# Mutating a nanobody against a YbaB/EbfC family protein

## The starting design

The target is a YbaB/EbfC family nucleoid-associated protein from Amycolatopsis, and the binder is a 121-residue nanobody, numbered sequentially. All structures and binding effects here are predicted in silico, not measured.

Target: MNYQDELYHLAREIDAAATAVAQTAQQIEHQPLQVPLPGDLGSITVSGAGELTAVTLDGTVLHQYSADALSRTLLRAIQDAETQAERRRVDTIAAAVTETGLA

Starting design: QVQLVESGGGLVQAGDSLRLSCAASGLPSNYFSMGWFRQAPGREREFVASIVRVNGSTYGTDSVKGRFAISRDNAKNTMYLQMNSLKPEDTAVYYCAARQRTSSGELETYWGQGTQVTVSS

Structure prediction before any mutation:
Amino acid sequence: MNYQDELYHLAREIDAAATAVAQTAQQIEHQPLQVPLPGDLGSITVSGAGELTAVTLDGTVLHQYSADALSRTLLRAIQDAETQAERRRVDTIAAAVTETGLA
Amino acid sequence: QVQLVESGGGLVQAGDSLRLSCAASGLPSNYFSMGWFRQAPGREREFVASIVRVNGSTYGTDSVKGRFAISRDNAKNTMYLQMNSLKPEDTAVYYCAARQRTSSGELETYWGQGTQVTVSS
């Protein structure tokens, strides 16, 4: 068996597996994450990368919040959504690597 | 224990087709790849074709491109090699191979016992 030929075809197979992981990573970054706000206040939406893309507020309950309370609530929810997106990304990539049979 | 069993070999004439099968048992569901190698008398074993499990990518050596096609049926845990337009130069023992990561982290290759393909002119 030609050692260089063996290394060549193995390297192509490994590259295919790495491409599959990269595709999974790209897909999860484009999958939005919607996080509900407390008190039926509404929701926030972040991209799979954790970028804020939407804030939806229910005007019928909004009067129950002072400006300071609303601000603190939103900030906390945005930080939580960013953390959730990062955890989902990390876990998804780790599972994809395991699925290749290389790790 | 991993077992790979080839079938479908035989004696055919140039221009004929054959389909080889490789039935796998004991192979973990997360194996890396499967493939075919061949060895003609007096020659070194050479790569023929392979398929990567996770995304189905296939590879084949230049001398068989356009004539041989590798495929996999995951439900049957079976790999196939469709060999068309056979030539006397394709005469060899064909071996099924599977590659998986061991507990020590190295990729290990498992081999079948081979099936004879003979192509007469």

The nanobody lies across the target's N-terminal helix and C-terminal end. Binder S33 and S50 hydrogen-bond to target E13, while binder F32 and L107 pack on target L102. Salt bridges join binder R53 to target E99 and binder R99 to target E6, and the framework covers target M1 and H9. This design is the current lead, and every mutation refers to the binder.

## Y59L+R99F

Y59 hydrogen-bonds to the backbone of target R12 and packs on target R12, E13 and A16. R99 pairs with target E6 and touches target L10. Computed for Y59L+R99F: much weaker binding to the target. No reliable pose emerges. Both replacements remove polar groups, but their effects cannot be separated.

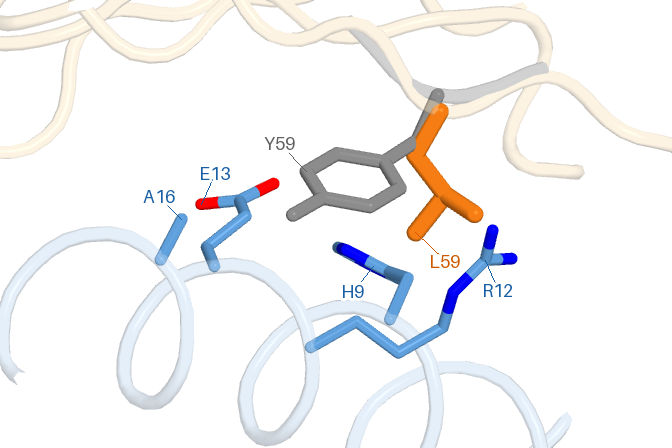
Y59L overlaid on the earlier pose near target H9, R12, E13 and A16, with the old side chain gray, the new one orange and target residues blue. In every panel, a dashed line is a polar contact in that particular model; the text goes by what most predictions agree on, which may be fewer bonds.

## N30G+M34L+L107F

N30 grazes target T98, T100 and G101, M34 makes no lasting contact, and L107 packs on target L10 and L102. Once N30G+M34L+L107F is introduced, the predicted interaction weakens sharply. The binder's placement becomes uncertain, leaving no contacts to explain why.

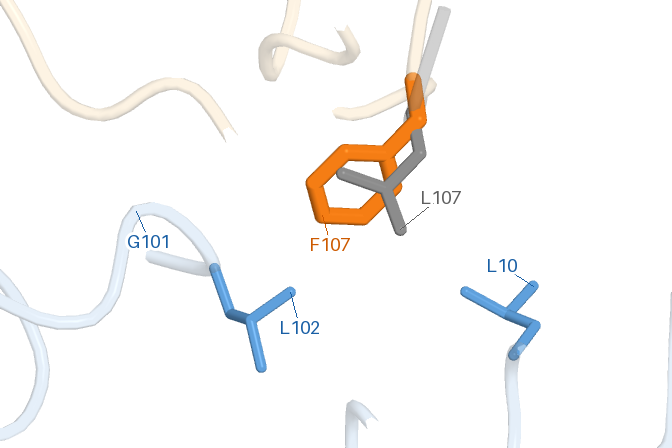
L107F overlaid on the earlier pose near target L10, G101 and L102.

## F32L+V52I+R99H

F32 packs on target E13, I14 and L102, V52 rests on target E13, and R99 bridges to target E6. The F32L+V52I+R99H variant is predicted to bind the target better and becomes the current lead.

L32 packs on target E13, G101 and L102, and I52 stays on E13. H99 gives up the salt bridge to hydrogen-bond and pack with that same glutamate. Binder N30 gains a hydrogen bond to the backbone of target T98, while binder S50 and N55 lose theirs. A closer fit around target E13 may outweigh these losses, though no single mutation can be credited.

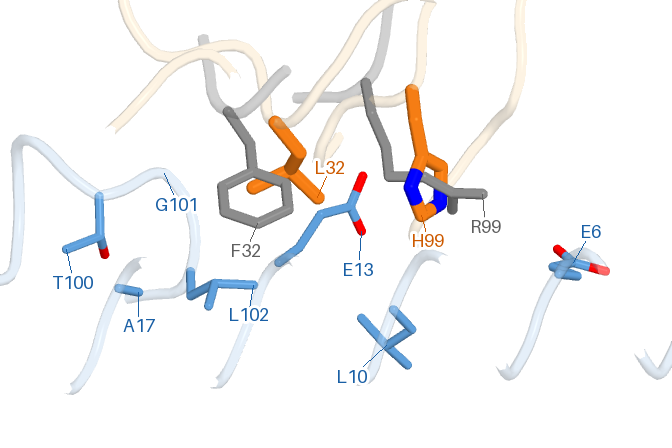
F32L and R99H near target E6, L10, E13, G101 and L102.

## R53N+Y59W

R53 holds target E99 by a salt bridge and a backbone hydrogen bond, and Y59 packs on target R12. With R53N+Y59W, the modelled association seems to deteriorate badly, and no dependable pose remains. Short, neutral asparagine cannot keep the salt bridge, and tryptophan may be too bulky.

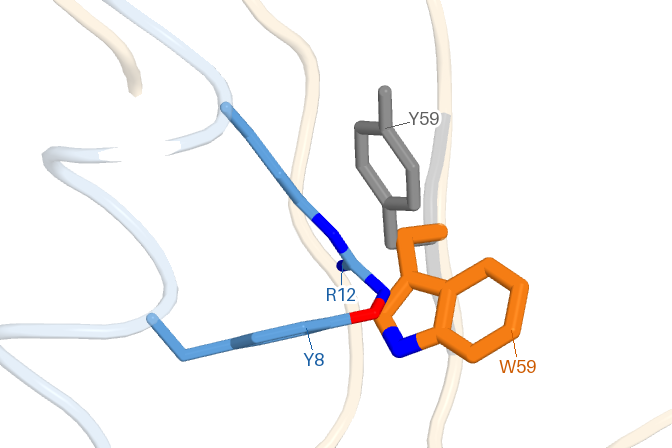
Y59W overlaid on the earlier pose beside target Y8 and R12.

## V54I+S57E

V54 packs on target A16, and S57 has no consistent partner. V54I+S57E is tried, and binding rises, per model. This mutant becomes the current lead.

I54 reaches target A16, A20 and T100, and E57 forms a salt bridge with target R12. Both plausibly help: small alanines leave room on the helix for an extra methyl group, and glutamate complements the arginine's charge.

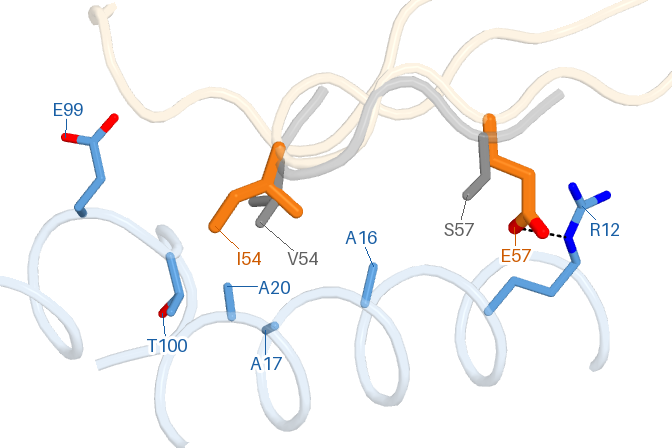
V54I and S57E near target R12, A16, A20 and T100.

## R53G+R101G

R53 pairs with target E99, and binder R101 packs on target G101 and L102. With R53G+R101G, the predicted affinity falls steeply. The complex has no convincing arrangement. Glycines probably release both holds on the target's C-terminal end and may loosen the binder's loops.

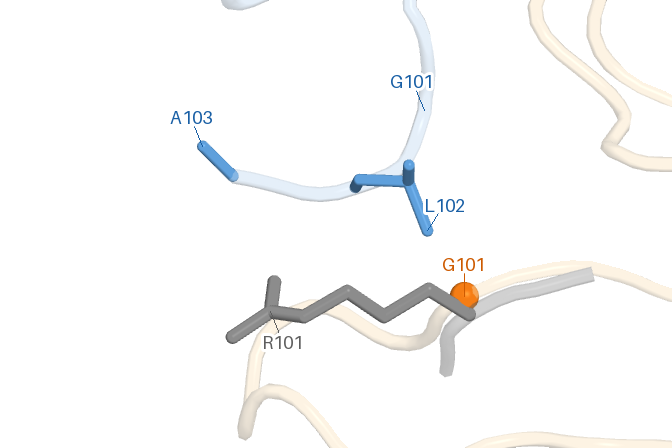
R101G overlaid on the earlier pose near target G101, L102 and A103.

## S50G+T58V

S50 only brushes target H9, as T58 does target R12. Computed for S50G+T58V: essentially unaltered binding. Neither new residue keeps a regular contact, although binder Y59 gains a hydrogen bond to target H9. The two hydroxyls appear to contribute little here, and the current lead stays.

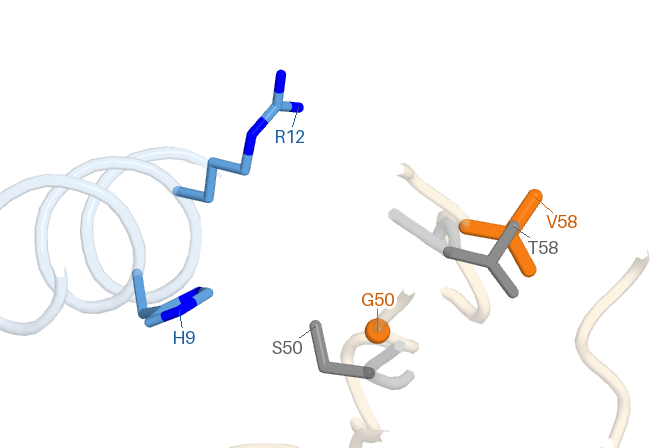
S50G and T58V near target H9 and R12.

## N30Y+E57W

N30 hydrogen-bonds to the backbone of target T98 and packs on target E99 and G101, while E57 pairs with target R12. Once N30Y+E57W is introduced, the computed interaction weakens greatly, without a trustworthy pose. Large aromatics replace two polar links, so either lost bonding or crowding could be responsible.

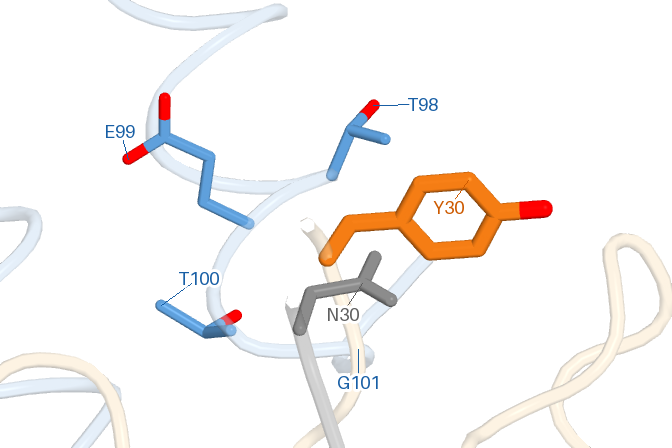
N30Y near target T98, E99, T100 and G101.

## L32Q+N55E+Y59P

L32 packs on target E13, G101 and L102, N55 skims target A16, and Y59 lies against target Y8 and R12. The L32Q+N55E+Y59P variant is expected to bind far worse. Its position is unresolved. Glutamine brings polarity to a partly hydrophobic site, glutamate adds charge near an acidic target surface, and proline may distort the binder's backbone.

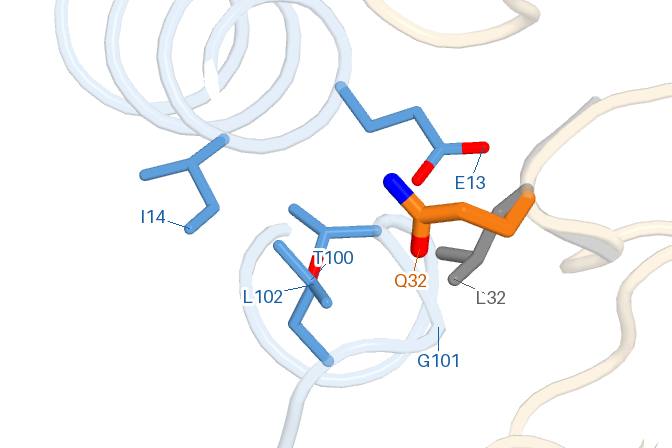
L32Q overlaid on the earlier pose near target E13, I14, G101 and L102.

## N30R+L32H

N30 bonds to the backbone of target T98, and L32 sits between target E13 and L102. With N30R+L32H, the predicted association seems to deteriorate severely, and docking is unreliable. Arginine may be too long to preserve the backbone bond, and histidine may suit the target leucine poorly.

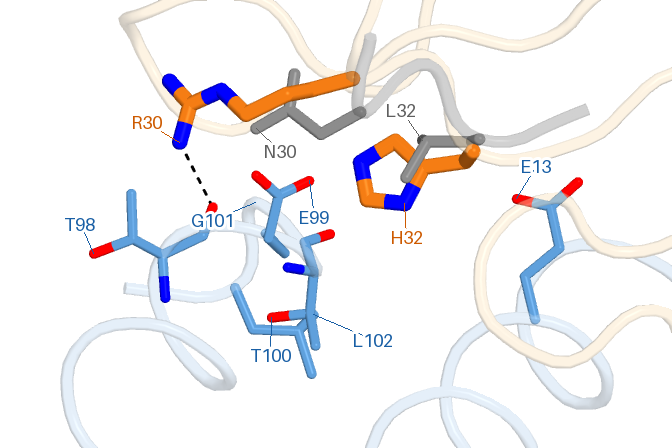
N30R and L32H near target E13, T98, E99, G101 and L102.

## E57S+H99R

E57 pairs with target R12, and H99 hydrogen-bonds and packs with target E13. Both mutations restore starting residues. E57S+H99R is tried, and binding drops, per model.

S57 hardly reaches target R12, though binder S50 picks up a hydrogen bond to it. R99 forms salt bridges with both target E6 and E13, so more charge pairs need not mean a better design. The cost may lie in the lost glutamate, the lost histidine packing, or both.

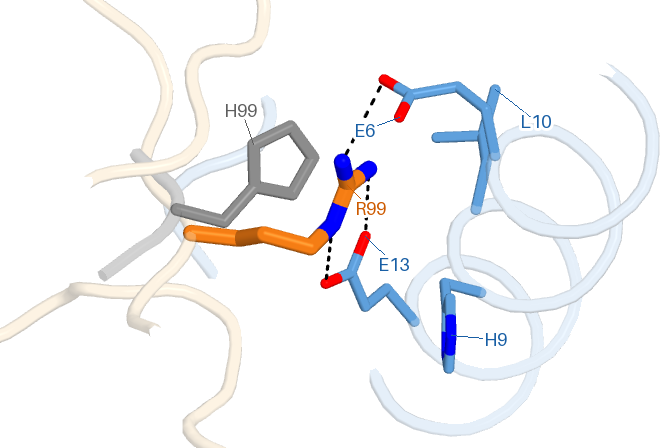
H99R near target E6, H9, L10 and E13.

## L32I+E57S+H99R

This mutant combines the same two reversions with a change at L32, which packs on target E13, G101 and L102. With L32I+E57S+H99R, the modelled affinity falls far below that of the current lead.

I32 keeps those partners, R99 again bridges target E6 and E13, and S57 has no stable contact. The drop exceeds that of the reversions alone, which points to L32I. Isoleucine's branching near the backbone may fit less well, but the contacts do not explain the difference.

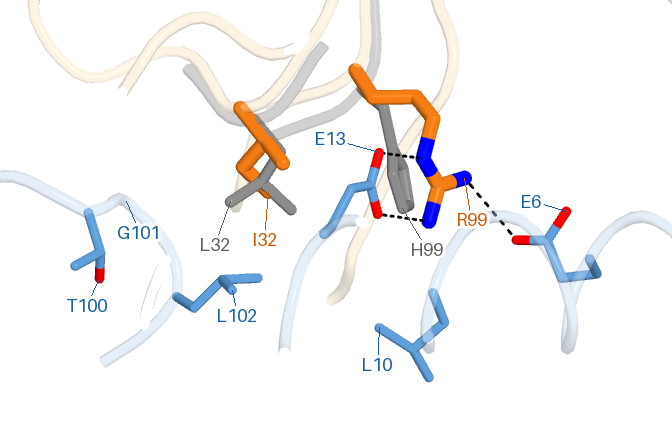
L32I and H99R near target E6, E13, G101 and L102.

## I54P+Y59F

I54 covers target A16, A20 and T100, and Y59 packs on target Y8 and R12. Computed for I54P+Y59F: much weaker binding, with no settled pose. Proline could reshape CDR2 and shorten its reach, while phenylalanine removes a hydroxyl whose contribution is not isolated.

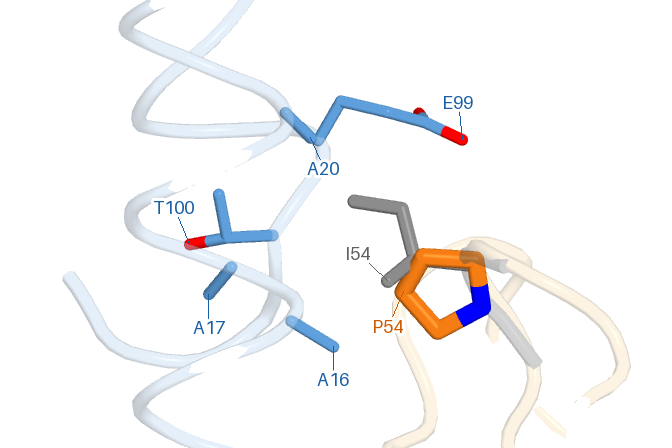
I54P overlaid on the earlier pose near target A16, A17, A20 and T100.

## N30G+I54V

N30 bonds to the backbone of target T98, and I54 spans target A16, A20 and T100. Once N30G+I54V is introduced, the predicted interaction weakens drastically, and the pose is uncertain. Valine served at position 54 in earlier leads, so suspicion falls more on N30G, which removes the amide and also appeared in another poorly placed mutant.

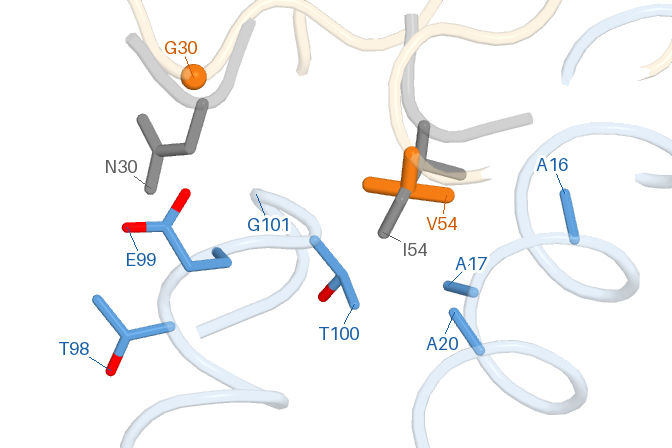
I54V and N30G near target A16, A20, T98, T100 and G101.

## L32E+S50F

L32 packs on target E13, G101 and L102, and S50 lightly touches target H9. The L32E+S50F variant binds far worse in the prediction and finds no credible placement. The new glutamate would probably repel target E13, and phenylalanine may not fit the serine's space.

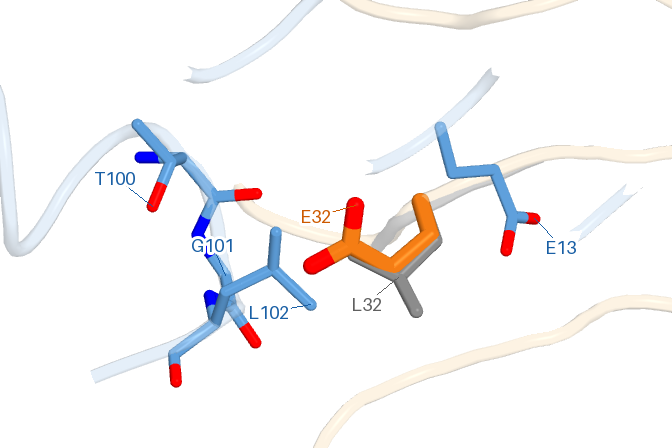
L32E overlaid on the earlier pose near target E13, T100, G101 and L102.

## L32Y+N55S

L32 lies between target E13 and L102, and N55 makes glancing contact with target A16. With L32Y+N55S, the computed association seems to deteriorate sharply, leaving the geometry in doubt. The starting design accommodates phenylalanine at position 32, so a ring alone is an incomplete explanation. Tyrosine's hydroxyl or the shorter serine may matter.

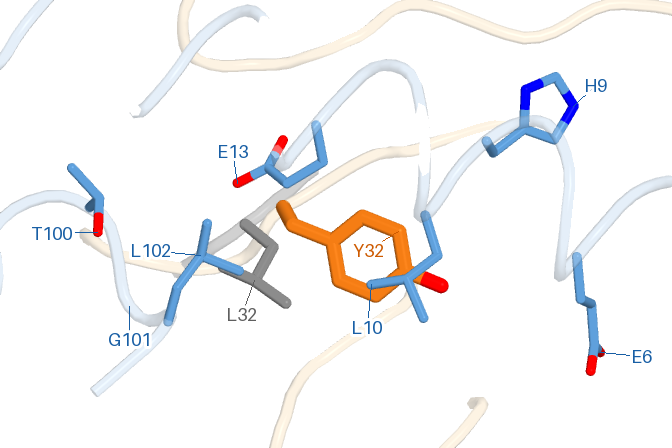
L32Y near target L10, E13, G101 and L102.

## S29K+I54W

S29 just reaches target E99, and I54 packs on target A16, A20 and T100. S29K+I54W is tried, and binding drops steeply, per model. No firm pose appears. Lysine could in principle pair with the target glutamate, but tryptophan may be too large to lie against the helix.

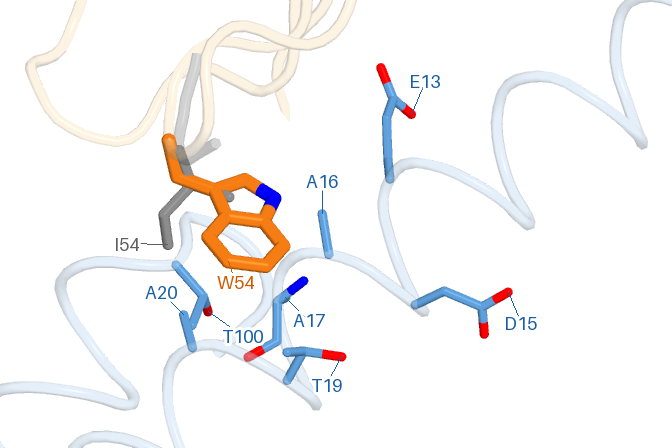
I54W overlaid on the earlier pose near target A16, A17, A20 and T100.

## Y59L+L107F

Y59 packs on target Y8 and R12, and L107 on target L10. With Y59L+L107F, the predicted affinity rises, making this the current lead.

L59 packs on target H9 and R12, and F107 spans target L10 and L102, a hydrophobic pair well suited to a broad ring. Binder S50 also gains packing on target H9, and binder I54 on target A17. Both mutations appeared earlier in mutants predicted to bind far worse, so their companions or the starting background probably caused those losses.

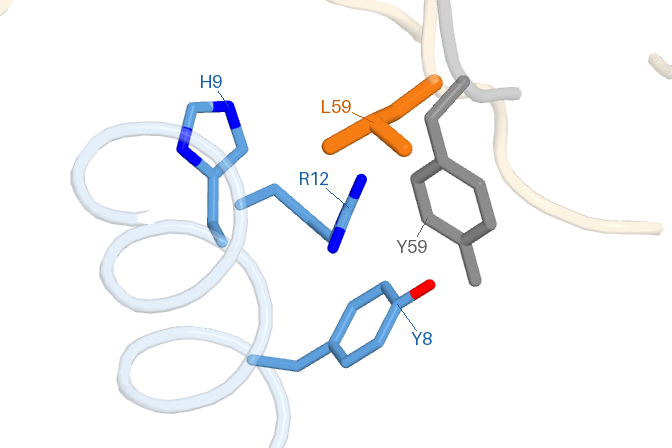
Y59L near target Y8, H9 and R12.

## S50R+H99Y

S50 now hydrogen-bonds and packs with target H9, and H99 does likewise with target E13. Computed for S50R+H99Y: much weaker binding.

R50 keeps the contacts with target H9 but brings positive charge close to target R12. Y99 packs on target E13 without the hydrogen bond, and binder I54, N55 and L59 each lose some packing. Repulsion and the missing bond are both likely costs, and the current lead stays.

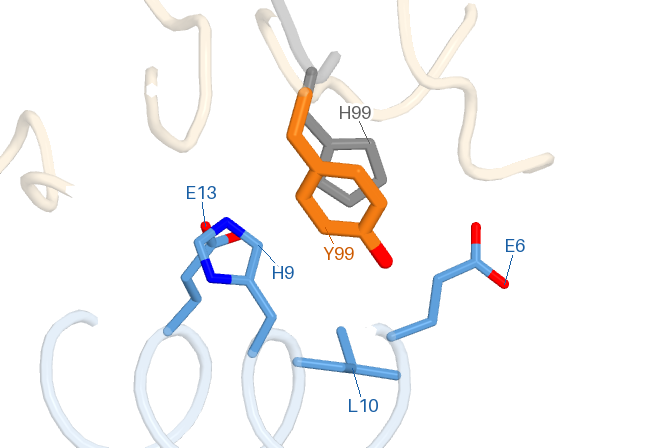
H99Y near target E6, H9, L10 and E13.

## The final design

The best design carries F32L+V52I+V54I+S57E+Y59L+R99H+L107F. It is predicted to bind far better than the start, with moderate confidence in the modelled interface.

Final design: QVQLVESGGGLVQAGDSLRLSCAASGLPSNYLSMGWFRQAPGREREFVASIIRINGETLGTDSVKGRFAISRDNAKNTMYLQMNSLKPEDTAVYYCAAHQRTSSGEFETYWGQGTQVTVSS

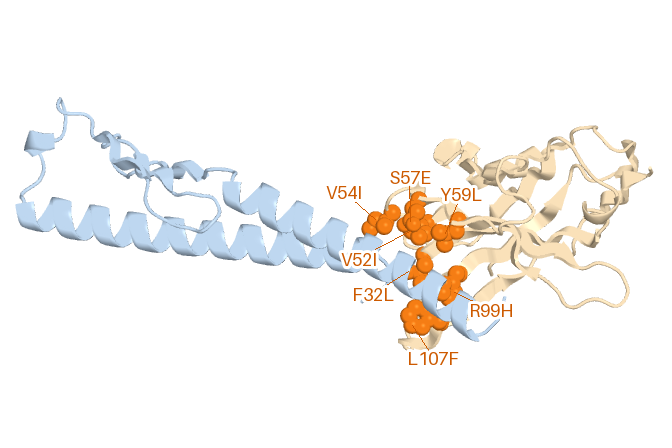
The whole final complex, with the target pale blue, the binder pale orange and side chains that differ from the start as orange spheres.

## What this target wants

The predictions favor a binder that grips both the N-terminal helix and the C-terminal end. Target E13 is central, with hydrogen bonds from binder S33 and H99 and packing from binder L32 and I52. Charges are matched on either side, with binder E57 opposite target R12 and binder R53 opposite target E99. The small amide of binder N30 holds the backbone of target T98, and binder R101 holds that of target A103.

Elsewhere the predictions favor well-sized hydrophobic side chains: binder I54 on target A16, A17 and A20, binder L59 on target H9 and R12, and binder F107 on target L10 and L102. Binder position 50 appears to prefer a small residue.

The predictions disfavor polar or charged replacements for binder L32, bulk at binder position 50, proline or tryptophan in CDR2, and loss of binder N30 or R53. Like charges near target R12 or E13 also look costly. Because the mutations come in groups, these preferences are inferences and may shift with the surrounding sequence.